# Fitting a two-helix minibinder to a bacterial archease

A tyrosine on a loop marks this site on a bacterial archease domain-containing protein. Nearby, a helix displays more tyrosines among acidic side chains. The binder is a 63-residue minibinder that meets this surface with two helices.

Target sequence: MAQKGYGYRYLEEIISGDAAFEVYAEDLDRLFELSAEAMFGIMTDLKSIVAEESEELKLESSSLEELLYLYLSELIYLKDVQSMIYSKFDVAISGEYILNGVVGGQRAESLKQPPSIDIKAVTYYRFKIQKVAGGYRAVVVIDL

Starting binder sequence: MKKLEKEFFILLKAIQKHFISFAEFVKKKGGKISEEDSKMFSENMSFQLKRAEKLYKKIKKNK

Here is the predicted structure of the unmutated complex.
Amino acid sequence: MAQKGYGYRYLEEIISGDAAFEVYAEDLDRLFELSAEAMFGIMTDLKSIVAEESEELKLESSSLEELLYLYLSELIYLKDVQSMIYSKFDVAISGEYILNGVVGGQRAESLKQPPSIDIKAVTYYRFKIQKVAGGYRAVVVIDL
Amino acid sequence: MKKLEKEFFILLKAIQKHFISFAEFVKKKGGKISEEDSKMFSENMSFQLKRAEKLYKKIKKNK
């Protein structure tokens, strides 16, 4: 019963040219992981992406919302720099606040079909994390 | 072009997008943004500019 609410869903766009999603997770690690999954899911079906390569990342921030903003932004940056499409996300958050993560994916050039949609930036619009019964909820809007 | 220079260019473009995104956000709020919003933007920009400085120093040392 409690597990039925965890996951992400895409929201109706409020601003043309954007994509929005809502995440509901049991803990912060999963909130961040599901947020990354939702974001990259805008570009492609993640089940079609083989995690052939991985990379570690470490981020630090004074607030949880800033940390999520930085995490998602870092993933977009790495996607562009490494020419990767990511499909596997491992996150461990500690202290207030340090993120240690691993991202896995596939080089974009090795895909049989390139993604038709690009993700360009995380926006500040509606960006929020809320502690709720049974876990955490986040809303994120991505510029396409 | 060298790998580091490509990374630096990509980072500069990302910084530009963050700035534009915040400017659009401020515009939609009619200039009514919270201190929290301003702090979040400032901290993100500080992080990105620090990374840009590190990359620039690496590029100079490899010349």

All structures and outcomes here come from computation, not from experiment. Each variant is built from, and compared with, the current lead, which at first is the starting design. Mutations are always in the binder.

## 1. Position 36

What is Glu36 to Met predicted to do to binding?

It impairs binding. Glu36, in helix 2, has no consistent contact with the target, yet with methionine the binder can no longer be placed reliably. The contacts do not explain why.

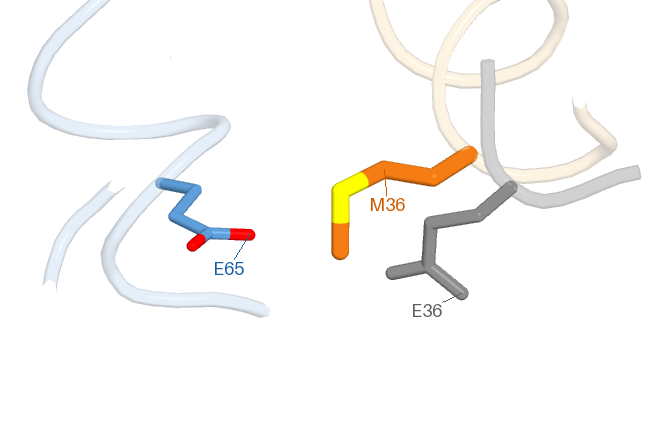
Glu36 to Met near the target's Glu65, with the old side chain gray, the new one orange and target residues blue. These views use one predicted model apiece and draw its polar contacts as dashes; the description keeps to bonds found in a majority of the models.

## 2. Position 40

Is the Met40 to Asp variant a poorer binder than the current lead?

Yes, it is predicted to be poorer. Met40, in helix 2, nestles against the target's Glu66, Tyr69, Tyr124 and Phe127. With aspartate the binding mode becomes uncertain, plausibly because a short, charged side chain suits neither the aromatic rings nor the neighboring acid.

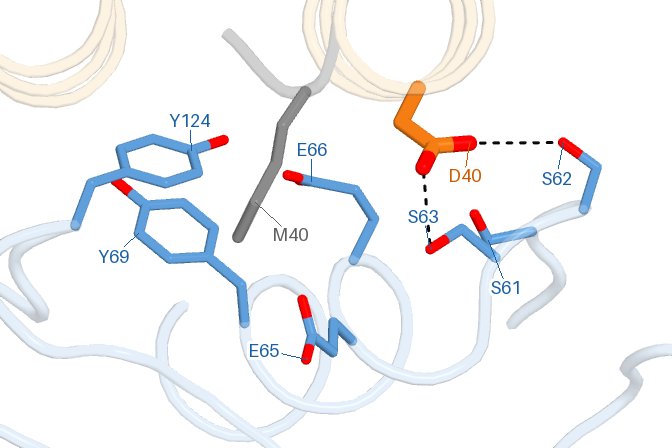
Met40 to Asp, with target residues including Glu66, Tyr69 and Tyr124.

## 3. Position 51

Is the Arg51 to Tyr variant going to bind worse?

Yes, worse in the model, with no dependable placement. From helix 2, Arg51 forms a salt bridge with the target's Glu74 and leans on Tyr77. Tyrosine cannot supply that positive charge, which may account for the loss.

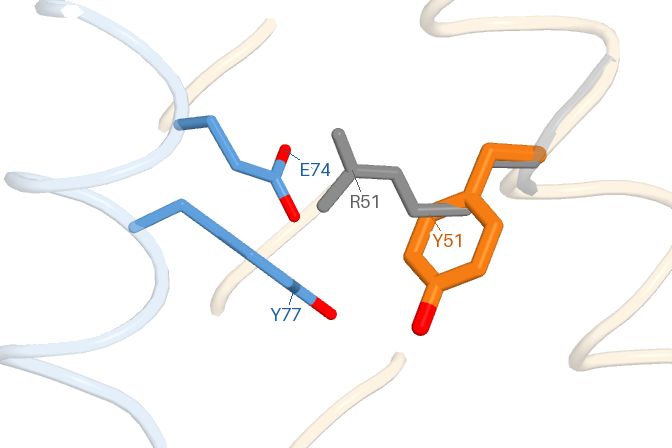
Arg51 to Tyr laid onto the earlier design's pose, with the target's Glu74 and Tyr77.

## 4. Position 55

Is Leu55 to Thr likely to hurt the interaction?

No, the predicted interaction stays about the same. Leu55, in helix 2, only grazes the target's Tyr77, and the smaller threonine makes no lasting contact. That touch apparently contributes little.

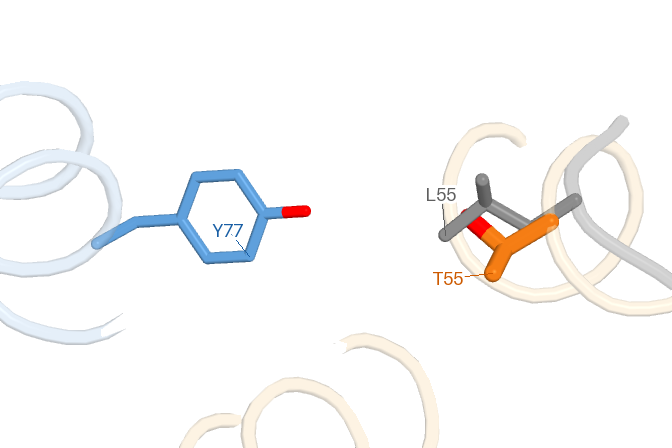
Leu55 to Thr beside the target's Tyr77.

## 5. Position 55

Would Leu55 to Ile loosen the binder's grip?

No, binding is expected to hold steady. Isoleucine brushes the target's Tyr77 much as leucine does, so this position seems peripheral. The starting design remains the current lead.

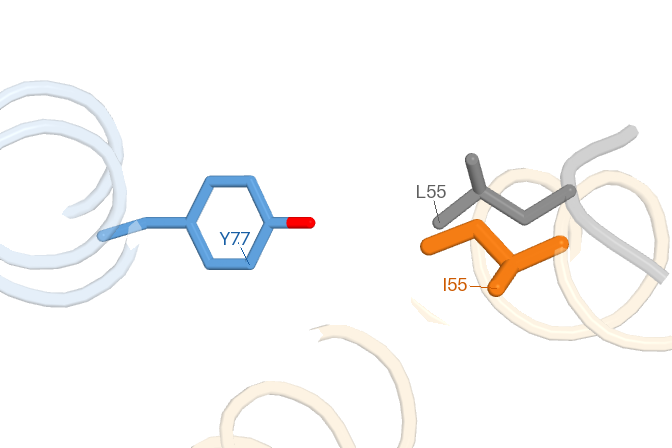
Leu55 to Ile beside the target's Tyr77.

## 6. Positions 11 and 43

What do Leu11 to Thr and Glu43 to Ala together do to binding?

They greatly enhance predicted binding. In helix 1, Thr11 retains just a trace of leucine's contact with the target's Tyr77. In helix 2, Glu43 hydrogen-bonds to the target's Ser62 but also presses against the like-charged Glu66; alanine gives up the bond and removes the repulsion. The binder's Lys6 also gains contact with the target's Val81 and hydrogen bonds to the Asp80 and Val81 backbone.

Charge relief is a plausible cause, though neither mutation is tested alone. Both carry forward in the new current lead.

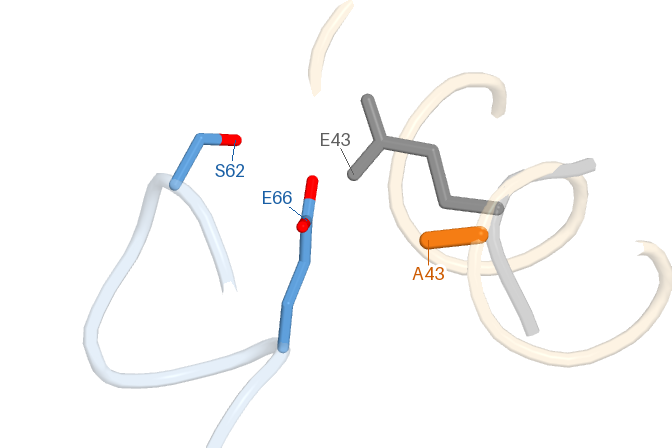
Glu43 to Ala, with the target's Ser62 and Glu66.

## 7. Position 7

Is the Glu7 to Leu variant a poorer binder than the current lead?

Yes, far poorer by prediction. Glu7, in helix 1, rests against the target's Val81. Leucine might seem a natural partner for valine, but it leaves the complex without a trustworthy arrangement. That contact alone cannot explain so large a loss.

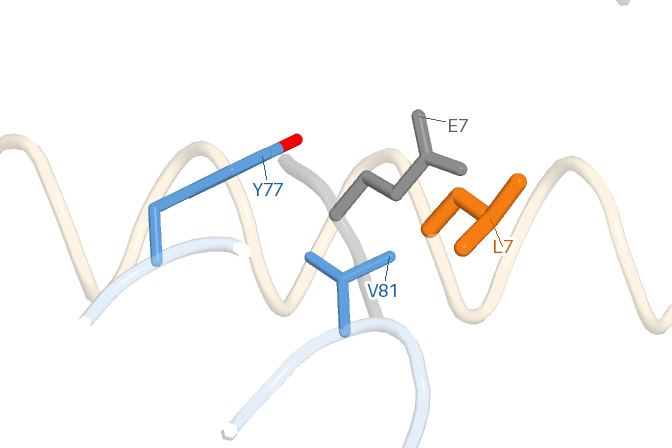
Glu7 to Leu, with the target's Tyr77 and Val81.

## 8. Position 40

Is the Met40 to Arg variant going to bind worse?

Yes, the model predicts weaker binding. Arginine forms a salt bridge with the target's Glu65 and still meets Glu66, but abandons Tyr124 and Phe127. The binder's Lys6 also releases Val81. With both aspartate and arginine faring poorly, this spot appears to prefer a nonpolar side chain.

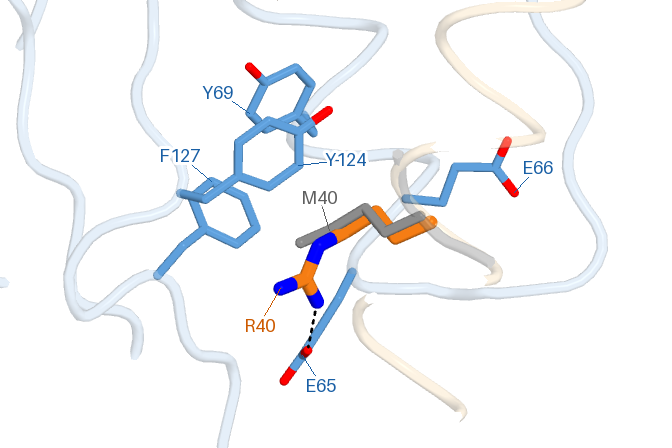
Met40 to Arg among the target's Glu65, Glu66, Tyr69, Tyr124 and Phe127.

## 9. Position 39

Is Lys39 to Phe likely to hurt the interaction?

Yes, it is predicted to hurt. Both side chains merely skim the target's Glu66 from helix 2, but the binder's Glu36 now lies near the target's Glu65. Removing a positive charge may leave these acids less well balanced.

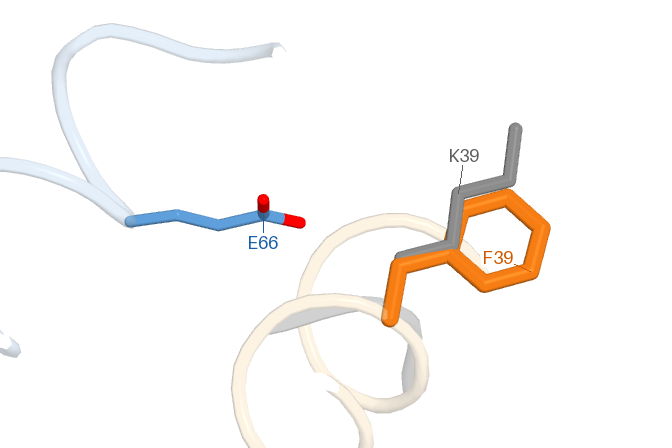
Lys39 to Phe beside the target's Glu66.

## 10. Positions 22 and 25

Would Phe22 to Trp with Phe25 to Arg loosen the grip?

Yes, they weaken modelled binding. Both phenylalanines, in helix 1, lie against the target's Tyr124. Trp22 keeps that contact, while Arg25 trades it for Tyr125 and a salt bridge with the target's Asp18. A thinner aromatic cover on Tyr124 may be the cost, though tryptophan's bulk could also matter.

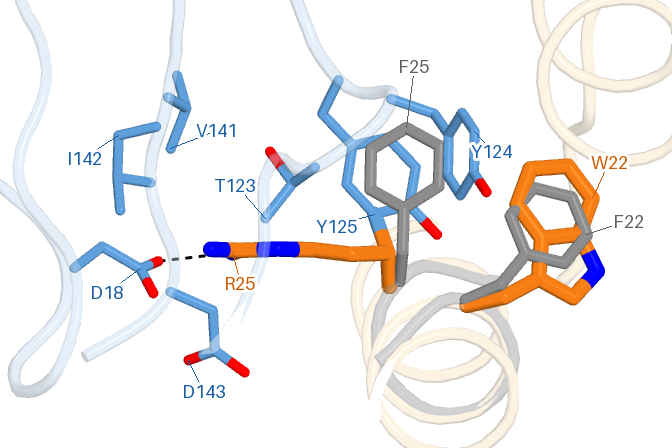
Phe22 to Trp and Phe25 to Arg, with the old binder laid onto the new pose, near target residues including Asp18, Tyr124 and Tyr125.

## 11. Positions 39 and 44

What do Lys39 to Ser and Asn44 to Leu do to binding?

They impair it in the model. In helix 2, Ser39 hydrogen-bonds to the target's Glu66, and Leu44 extends asparagine's contact with Tyr69 to Leu70 and Ser73. However, the binder's Lys6 loses Asp80 and Val81. The local gains may come at the expense of the overall fit, and either mutation could be responsible.

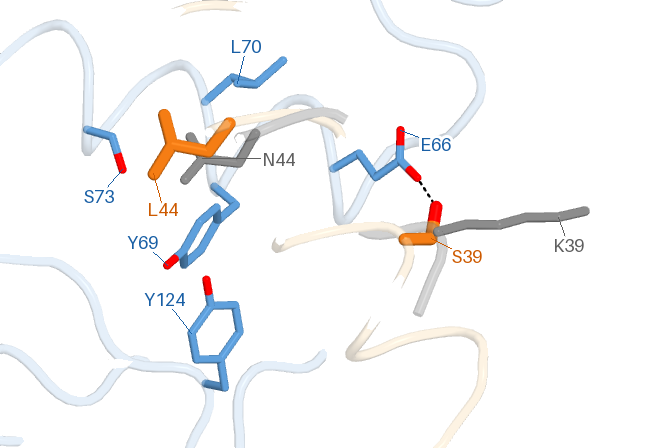
Lys39 to Ser and Asn44 to Leu, with the target's Glu66, Tyr69, Leu70, Ser73 and Tyr124.

## 12. Position 41

Is the Phe41 to Gln variant a poorer binder than the current lead?

Yes, it is computed to be poorer. Glutamine keeps phenylalanine's contact from helix 2 to the target's Tyr124 and adds a hydrogen bond to it, while the binder's Lys6 loses its bond to Ser83. An aromatic ring probably serves Tyr124 better than a polar amide.

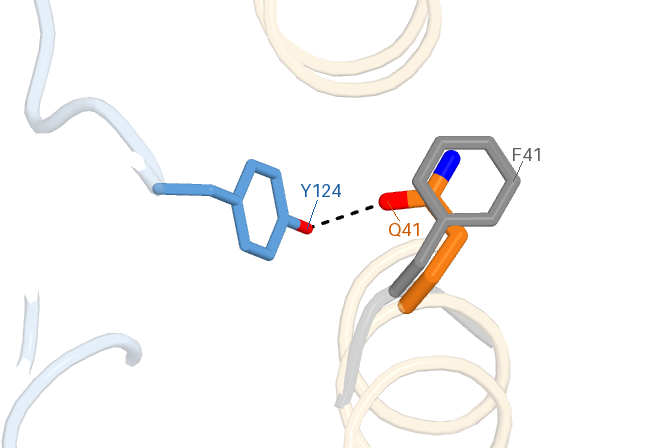
Phe41 to Gln beside the target's Tyr124.

## 13. Positions 24 and 47

Is the variant with Glu24 to Ile and Phe47 to Leu going to bind worse?

Yes, worse binding is expected. Position 24, in helix 1, has no regular target contact in either form. Phe47, in helix 2, covers the target's Leu59 and Leu70, whereas leucine only brushes Glu74. The binder's Lys6 again loses Asp80 and Val81. Uncovering the target's leucines is the likelier cause, but it is not isolated.

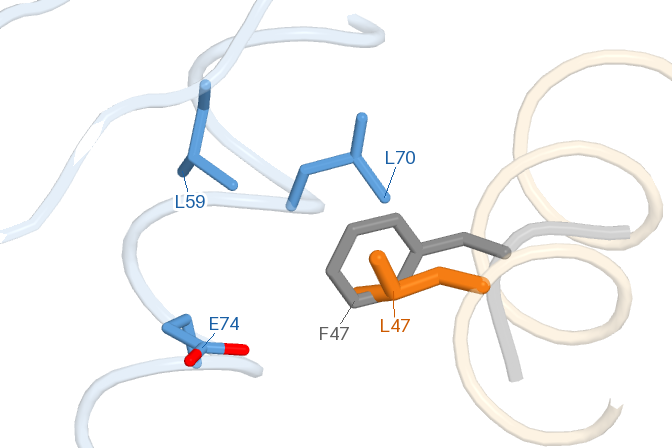
Phe47 to Leu, with the target's Leu59, Leu70 and Glu74.

## 14. Positions 17 and 24

Are Lys17 to Tyr and Glu24 to Asn likely to hurt the interaction?

No, the predicted interaction is about the same. Lys17, in helix 1, touches the target's Lys120 and Ala121; tyrosine keeps only Lys120. Asn24 stays clear of the target. Both positions seem tolerant, but neither mutation carries forward.

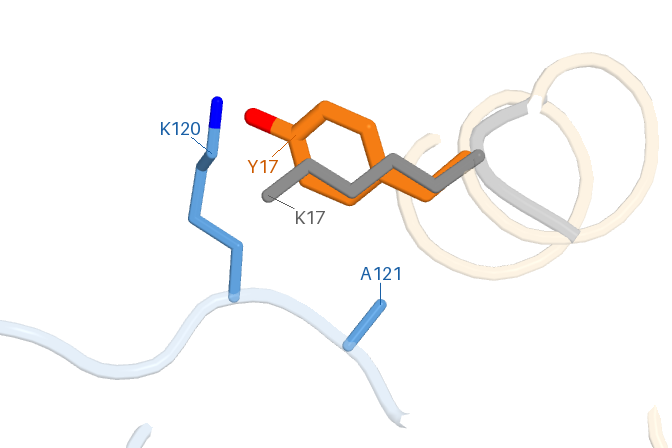
Lys17 to Tyr, with the target's Lys120 and Ala121.

## 15. Positions 17 and 47

Would Lys17 to Tyr with Phe47 to Lys loosen the grip?

Yes, modelled binding weakens. Tyr17 now just grazes the target's Ala121. Lys47 leaves Leu59 and Leu70 for a salt bridge with Glu74, and the binder's Glu36 approaches the like-charged Glu65. Since the previous variant tolerates Tyr17, suspicion falls on the loss of Phe47's hydrophobic contacts.

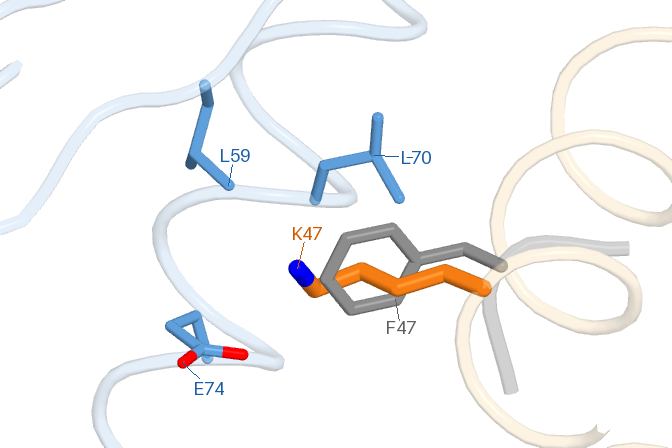
Phe47 to Lys, with the target's Leu59, Leu70 and Glu74.

## 16. Position 44

What does Asn44 to Leu do on its own?

It impairs predicted binding. Leucine again reaches the target's Tyr69, Leu70 and Ser73, but the binder's Lys6 loses its bond to Asp80, and Lys17 leaves Lys120 and Ala121. The bulkier side chain may shift helix 1, and it could be enough to explain the result for variant 11.

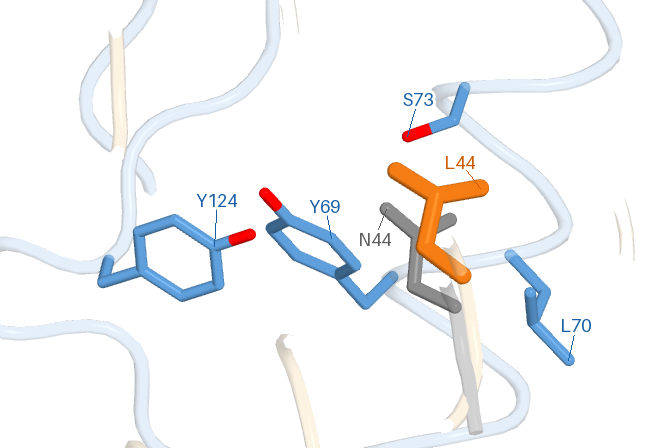
Asn44 to Leu, with the target's Tyr69, Leu70, Ser73 and Tyr124.

## 17. Positions 44 and 51

Is the variant with Asn44 to Gln and Arg51 to Lys a poorer binder?

Yes, poorer in the prediction, although both mutations are conservative. Gln44 still meets the target's Tyr69, and Lys51 preserves the Glu74 salt bridge and the Tyr77 contact. Yet the binder's Lys6 lets go of Asp80 and Val81. Exact side-chain shape may matter, though the two effects cannot be separated.

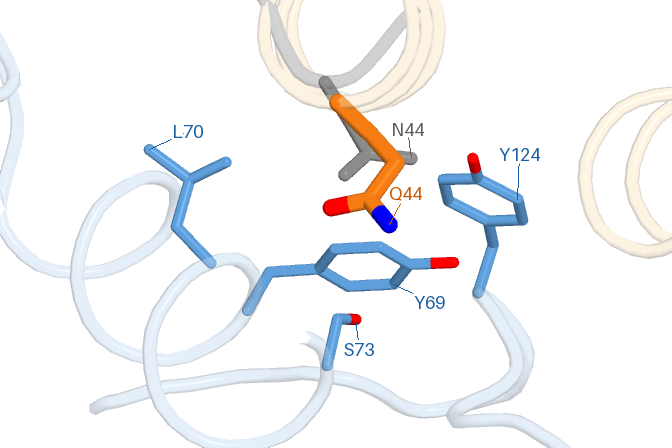
Asn44 to Gln, with the target's Tyr69, Leu70, Ser73 and Tyr124.

## 18. Position 7

Is the Glu7 to Asp variant going to bind worse?

Yes, it is modelled as worse. Aspartate still touches the target's Val81, and the binder's Thr11 gains a hydrogen bond to Tyr77, but Lys6 loses Asp80 and Val81. Together with the leucine variant, this suggests that glutamate's length and charge both matter.

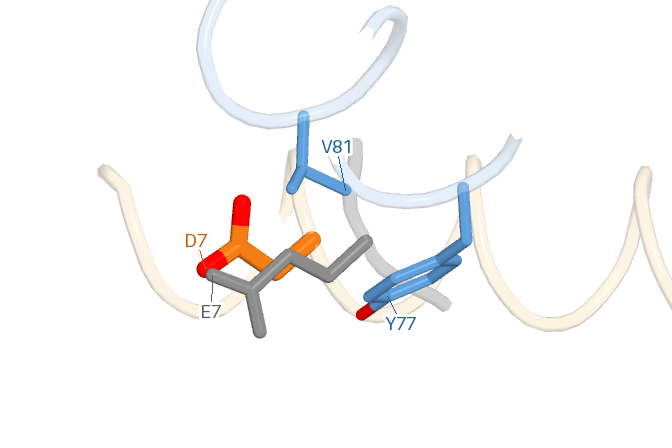
Glu7 to Asp, with the target's Tyr77 and Val81.

## 19. Position 21

Is Ser21 to Leu likely to hurt the interaction?

No, it is predicted to help greatly. Ser21, in helix 1, touches only the target's Tyr124, while leucine also reaches Thr123 and Asp143. The binder's Lys17 exchanges its Lys120 contact for a salt bridge with Asp143, and Ala43 settles against Glu66. Leucine probably fills space that serine leaves open, and the mutation carries forward.

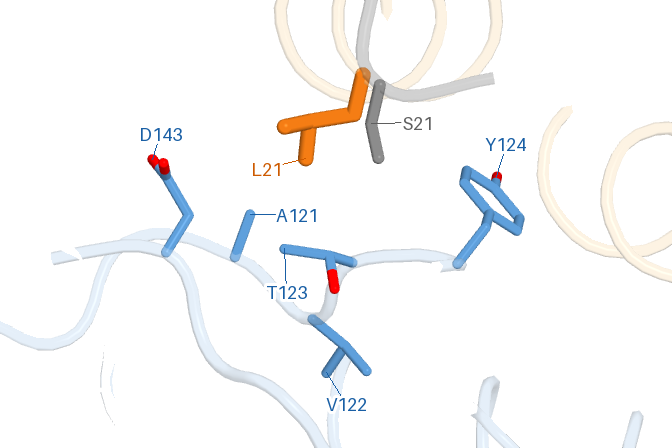
Ser21 to Leu, with the target's Ala121, Val122, Thr123, Tyr124 and Asp143.

## What this target wants

The best design combines Leu11 to Thr, Glu43 to Ala and Ser21 to Leu. It is predicted to bind far better than the starting design, with a confidently modelled interface.

Final binder sequence: MKKLEKEFFITLKAIQKHFILFAEFVKKKGGKISEEDSKMFSANMSFQLKRAEKLYKKIKKNK

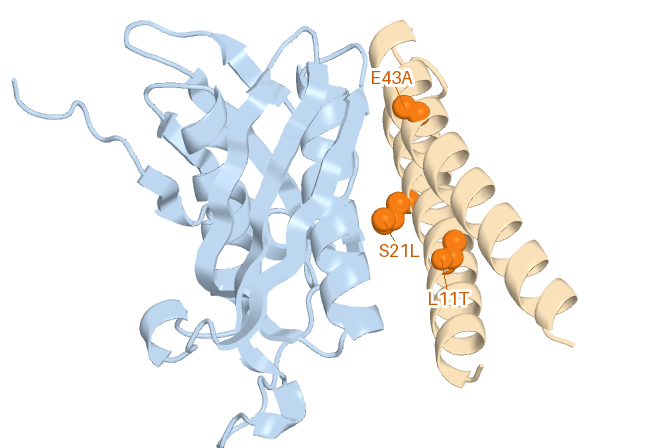
The final complex, with the target pale blue, the binder pale orange and side chains that differ from the start as orange spheres.

The predictions favor surrounding the target's Tyr124 with nonpolar side chains: the binder's Leu21, Phe22, Phe25, Met40 and Phe41. Along the target's helix, they favor the large ring of Phe47 over Leu59 and Leu70, the compact Asn44 beside Tyr69, and Arg51 paired with Glu74. The binder's His18 hydrogen-bonds to Tyr69 and Ile10 rests on Tyr77, though neither is varied.

Near the target's Val81, the predictions favor keeping the binder's Glu7 and the backbone hydrogen bonding of Lys6, which several poorer variants lose. Beside the acidic Glu65 and Glu66, they favor the binder's Lys39 and a small, neutral residue at 43, the latter tested only together with Thr11. Binder positions 17 and 55 look more forgiving.

The predictions weigh against trading nonpolar contacts for a salt bridge or hydrogen bond, enlarging residue 44, or assuming that a residue with no target contact, such as Glu36, is free to change.